Engineer: Which surface does the binder cover on this Pseudomonas valyl-tRNA synthetase sequence? The target is: MRNVKITLIALALASGTTVAQGKALREGDRYMCSWGAGTAARAQELKLAGVSLYAARQKIQRYKFDKSWMRMMAMGITEQTYDSPSRLKPTAVRASFYEECVRYKLARK

The starting 75-residue minibinder is: MSPEAQAKALRMMKLFAGLLTSPDMGGEELLRELDRLLEEVDEMPGDDEDVREFREMFKRSMEEFREYVKRMEEQ

Co-folded model of the target and the binder:
């Protein structure tokens, strides 16, 4: 059951099934959570590499963003990442951000 | 832009990003929080070109995100 949900999350999330309503994500929400998690992981990579917050802002700001609010949000995620005392690996930050984002999106429904 | 205005702008961006992972916030609560941020940006100190540009960019970003949220709530 857990493995089926993990393996088939994309199918169930696309449909928004009744049983998985609290666990199913719309494709747009999955994209946003994945994008935010990737952004947080990149900021964590820079932090752990000793890149100053100033330099990290400059690097992240130059990425291509589809919408203006995405650039704004990415800058904020970078600030949050640098404010945290966490020394978790970027992959762990990616997973934690994604899980928090998913929890929020499912609770919002 | 003054250091005070810079600090406010950075804080506003962090608050906006926090909305992506805000636990236990429903769609209507999210929309109300966006309204609070829009009010806060109007209270930024200073009226130089950098402050006005940030306010306009922030408002545009918040309106784009608000529309995104509303469309997701309709589905």

Analyst: A mostly helical patch, with the target's W69, M72, M73 and F97 forming a nonpolar center and R26, E79, D83 and R108 a charged rim. Binder helices 1 and 3 lie across it. All structures and binding effects here are computed predictions, not measurements.

Engineer: How does M13I+A17P+L20E fare? In binder helix 1, M13 touches target M72, A17 meets M73, G76 and I77, and L20 meets M32, M73, F97 and C101.

Analyst: It ranks far worse than the start, with no reliable pose. Proline may disrupt the helix and glutamate may bury a charge, but their effects can't be separated.

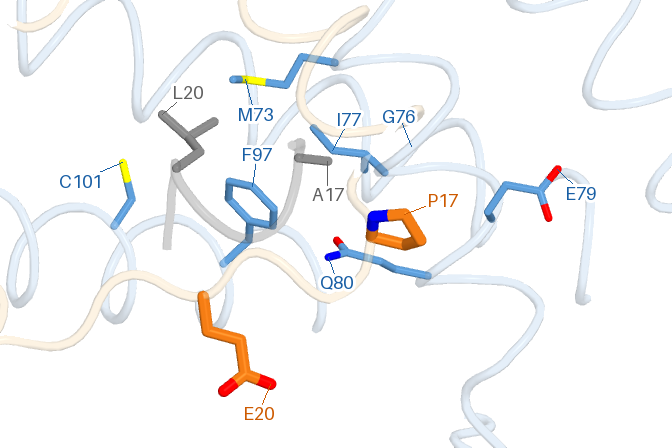
A17P and L20E by target M73, G76 and F97, with old side chains gray, new ones orange and target residues blue. Throughout, dashed lines are the polar contacts of just the one model drawn; the discussion ignores those that don't recur across predictions.

Engineer: What about M72V, in helix 3? The binder's M72 rests against target R26 and hydrogen-bonds to it through the backbone.

Analyst: It ranks better and becomes the incumbent. Valine keeps that bond without the packing, so a long side chain seems unnecessary. Binder R60 gains contact with target S68, while binder S61 loses a bond to it.

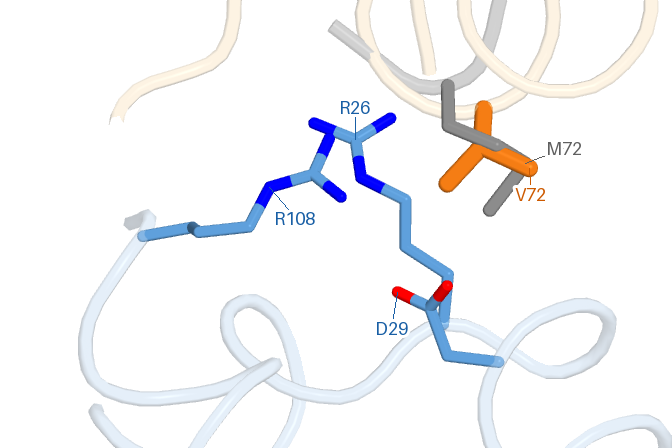
M72V beside target R26, D29 and R108.

Engineer: And L20V+L30M+E64T? L20 contacts target M73, F97 and C101, L30 grazes Y104 and R108, and E64 hydrogen-bonds to S68 and W69.

Analyst: This ranks far worse, and the model can't place it confidently. Shorter side chains at 20 and 64 may fall short of their partners.

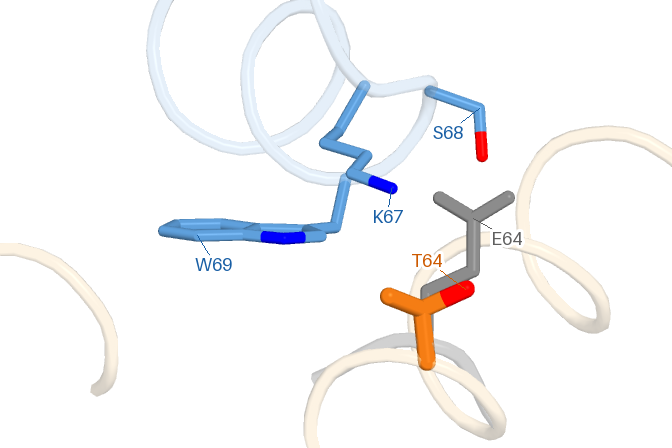
E64T near target K67, S68 and W69.

Engineer: Take F16V+D24G+E64K. F16 lies against target W69, M72 and M73, loop residue D24 skims Y104 and A107, and E64 bonds to S68 and W69.

Analyst: By the model it is far less likely to bind, with no dependable pose. Losing a central ring or placing lysine near target K67 could each hurt.

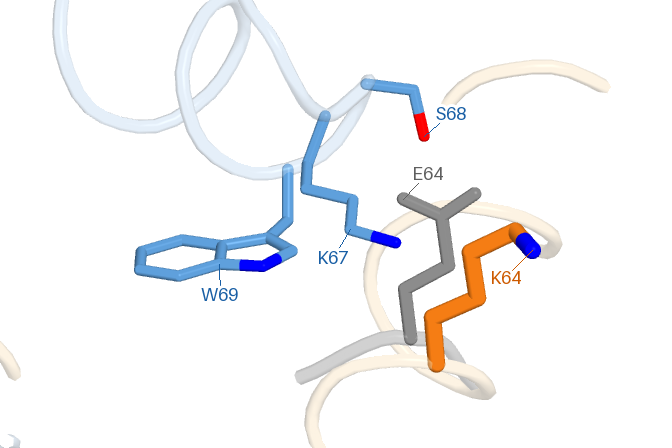
E64K with target K67, S68 and W69.

Engineer: What does F65Q do? This helix 3 ring sits against target W69 and M73.

Analyst: The lone mutation ranks far worse and leaves the pose uncertain. A polar amide is probably a poor substitute for phenylalanine against these greasy side chains.

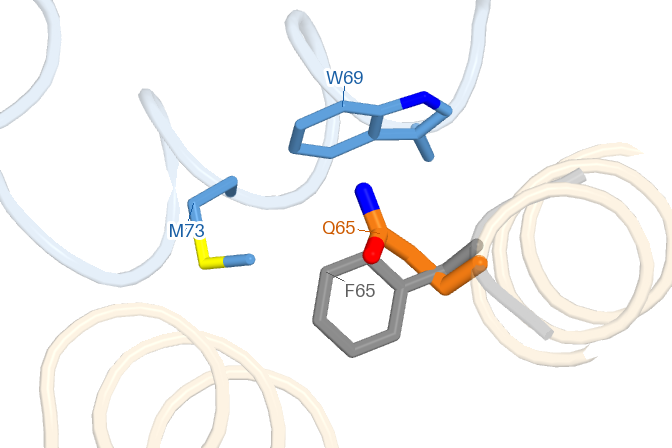
F65Q facing target W69 and M73.

Engineer: How about K14Q+F54L+S61E? K14 contacts target E79 and Q80 and forms a salt bridge with D83. F54 touches target M72, while S61 meets W69 and M72 and bonds to S68's backbone.

Analyst: The trial ranks far worse, without a trustworthy pose. Removing the charge pair, shrinking F54 or crowding position 61 could all contribute.

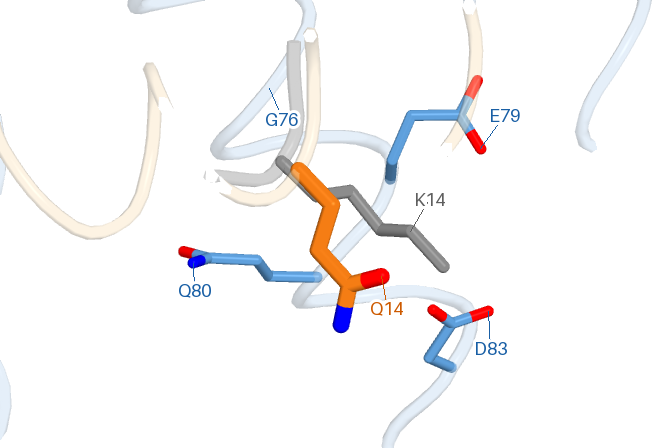
K14Q near target E79, Q80 and D83.

Engineer: And E74L? E74, late in helix 3, only brushes target R26.

Analyst: It ranks worse. Leucine finds no lasting partner. Binder S61 regains a bond to target S68, but binder K14 loses its backbone bond to Q80 and L20 its contact with C101. Local contacts don't explain those distant shifts.

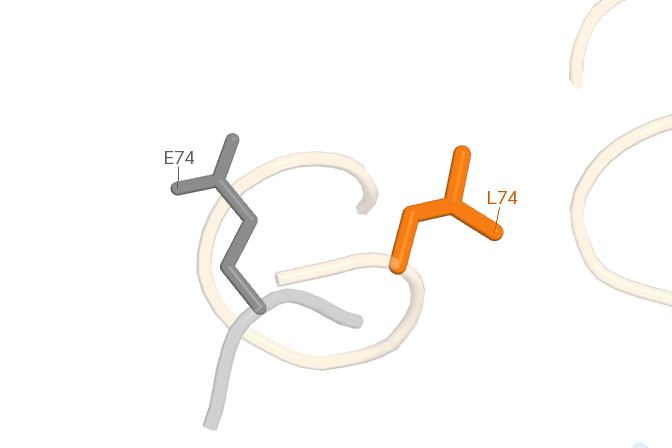
E74L, with no target residue close enough to draw.

Engineer: Consider F16V+S22T+S61D. F16 and S61 both touch target W69 and M72, F16 also meets M73, S61 bonds to S68, and loop residue S22 contacts Y104.

Analyst: Binding is far less likely, by the model, and no clear pose emerges. F16V and an acid at 61 are both suspects again, though neither is isolated.

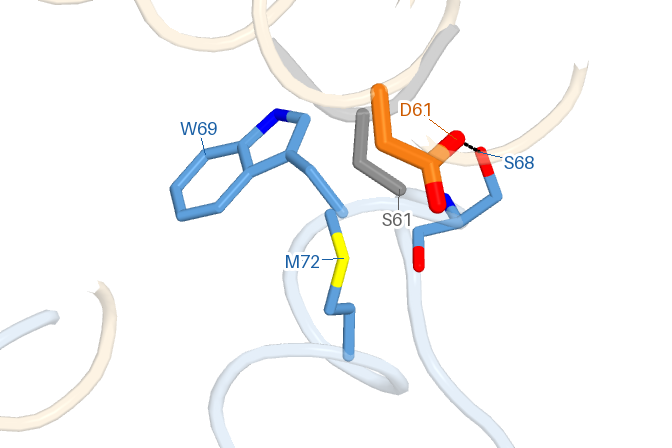
S61D beside target S68, W69 and M72.

Engineer: What of T21V+Q75E? T21 rests on target F97, E100 and C101, and the terminal Q75 makes a backbone hydrogen bond with R26.

Analyst: It ranks about level, so the incumbent stays. Valine, shaped like threonine, keeps F97 and C101, suggesting the hydroxyl is dispensable. E75 merely grazes R26 and G28, and binder R60 and E64 lose some packing.

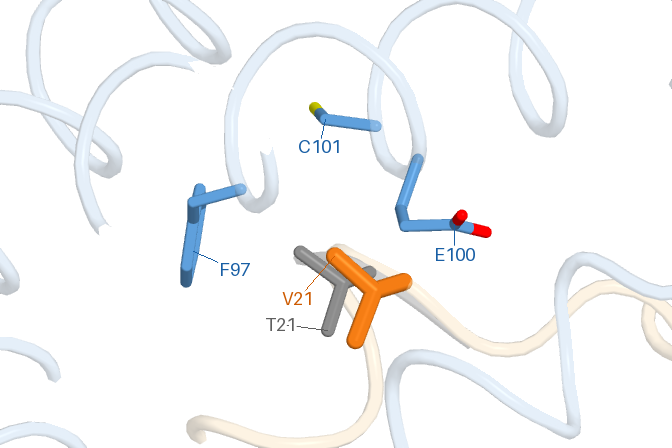
T21V against target F97, E100 and C101.

Engineer: And S22A+F65W+Q75E? S22 touches target Y104, F65 meets W69 and M73, and Q75 bonds to R26.

Analyst: This combination ranks far worse, with no convincing placement. Tryptophan may be too bulky for the space phenylalanine fills, though it isn't tested alone.

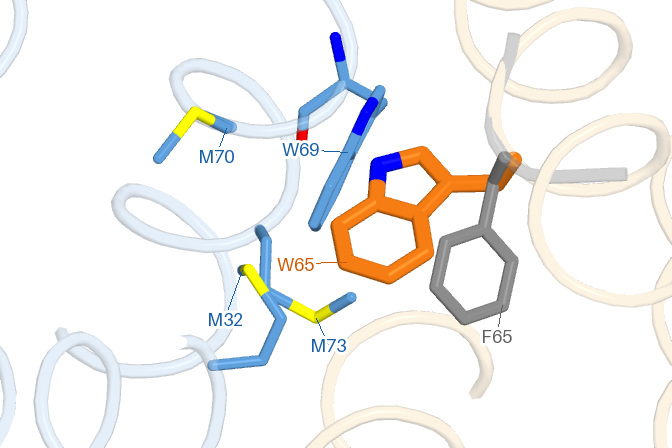
F65W among target M32, W69, M70 and M73.

Engineer: How does Y68Q+Q75E do? Y68, in helix 3, contacts target M32 and W69 and bonds to G28's backbone, while Q75 bonds to R26.

Analyst: The pair ranks better and takes over as incumbent. Q68 retains M32, and E75 hydrogen-bonds to the backbone of target E27 and G28, although binder L20, M57 and R60 each lose a contact. Perhaps the slimmer glutamine lets the tail settle there, since E75 lacks those bonds in the T21V pairing.

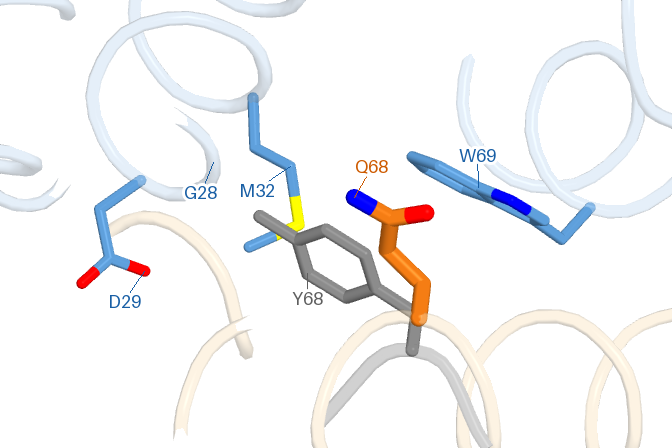
Y68Q near target G28, M32 and W69.

Engineer: What about G18L? This helix 1 glycine scarcely reaches target Q80.

Analyst: That alone makes binding far less likely, by the model, and the pose becomes unreliable. There may be no room for leucine, so sparse contact needn't mean free space.

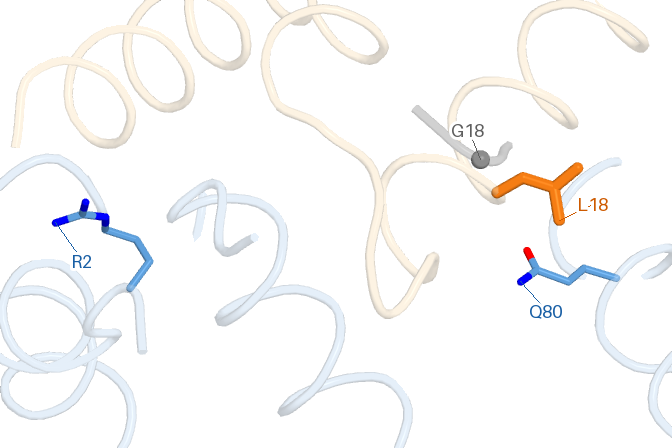
G18L with target R2 and Q80.

Engineer: Take S22A+L34V+S61A. S22 now just grazes target Y104, L34 in helix 2 has no regular target partner, and S61 bonds to S68 and touches W69 and M72.

Analyst: It ranks better, and all three carry forward. A61 gives up the hydroxyl but keeps W69 and M72, a setting that plausibly suits a small nonpolar group. Binder P23, Q68 and E75 gain packing on target Y104, W69 and E27, respectively. No single mutation can take the credit.

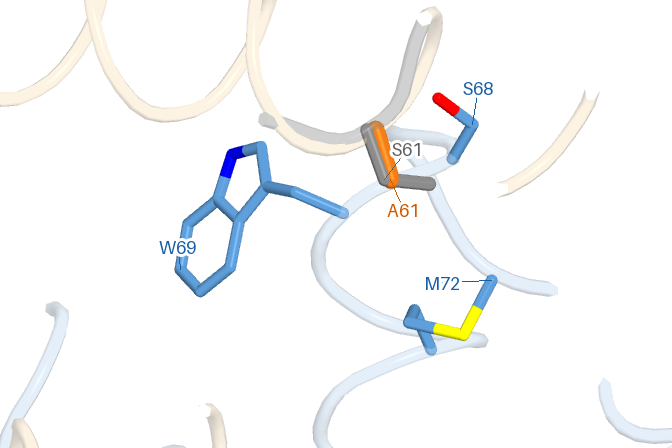
S61A by target S68, W69 and M72.

Engineer: And A22V+F65W+E73M? A22 skims target Y104, F65 contacts W69 and M73, and E73 forms salt bridges with R26 and R108.

Analyst: It ranks far worse, lacking a credible pose. Tryptophan may again crowd the center, and methionine cannot supply a charge for the arginines.

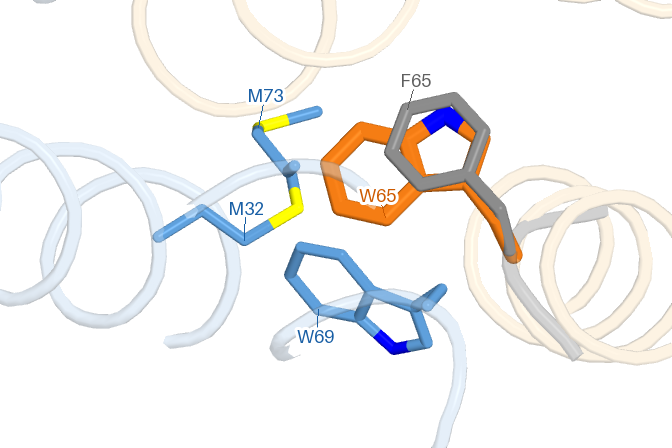
F65W beside target M32, W69 and M73.

Engineer: How about G18S+D24G+V41L? G18 brushes target Q80, D24 brushes Y104, and V41 in helix 2 makes no consistent target contact.

Analyst: By the model it is more likely to bind, and it becomes the incumbent. Binder R60 regains target S68, but the mutated positions' contacts are unchanged and don't explain the gain. Serine is apparently small enough for position 18, unlike leucine.

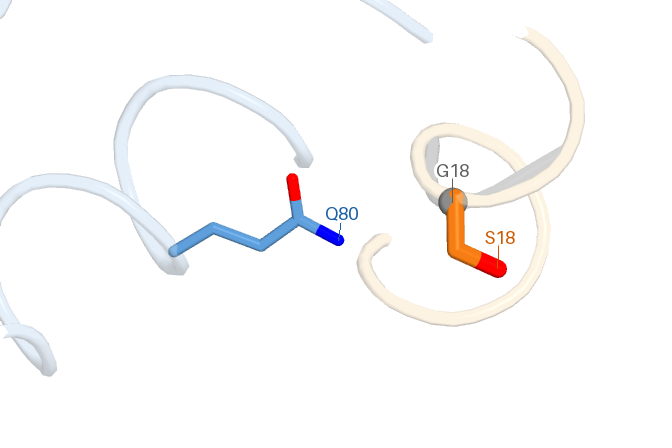
G18S next to target Q80.

Engineer: What about Q6E+L10I+G27A? In helix 1, Q6 has no stable target partner and L10 touches target E79. G27, in helix 2, grazes R108.

Analyst: The trial ranks far worse, and the binder sits differently. E6 pairs with target R71, I10 shifts to M72 and M75, and A27 has no lasting contact. The new salt bridge may favor a poorer arrangement.

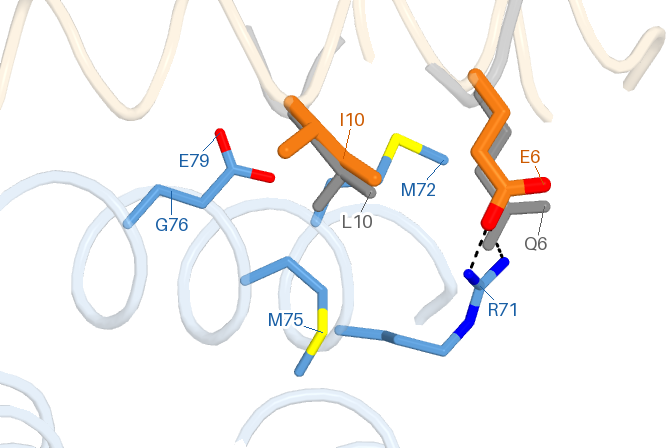
L10I and Q6E near target R71, M72, M75 and E79.

Engineer: Which design is best overall?

Analyst: The one carrying G18S+S22A+D24G+L34V+V41L+S61A+Y68Q+M72V+Q75E, which ranks far better than the start and has a confidently predicted interface: MSPEAQAKALRMMKLFASLLTAPGMGGEELLREVDRLLEELDEMPGDDEDVREFREMFKRAMEEFREQVKRVEEE

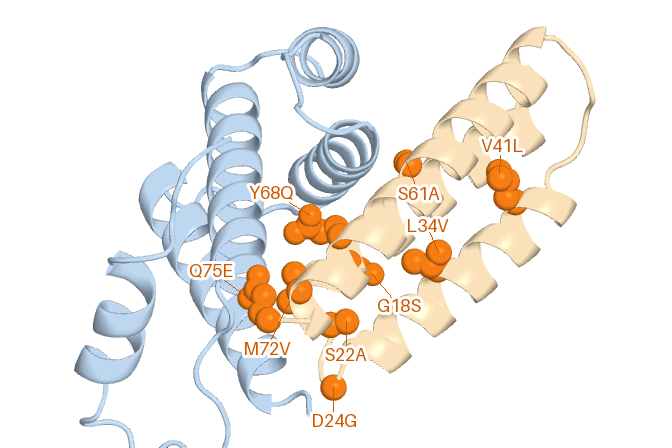
The final complex, with the target pale blue, the binder pale orange and changed side chains as orange spheres.

Engineer: So what does this target want from a binder?

Analyst: The predictions favor a nonpolar center. Binder M13, F16, F54, F58, A61 and F65 cover target W69, M72 and M73, while A17 fits against G76 and L20 and T21 reach F97. Around that, they favor matched charges and hydrogen bonds: binder K14 with target D83, E73 with R26 and R108, E64 with S68, and E75 with the backbone of E27 and G28. Binder position 72 does better with valine than methionine, and 68 accepts glutamine.

The clearest things to avoid, each tested alone, are glutamine at 65, bulky leucine at 18 and, less severely, leucine at 74. Evidence against proline at 17, valine at 16, tryptophan at 65, acids at 20 or 61, and replacing E64 comes only from combined mutations, so it is less certain.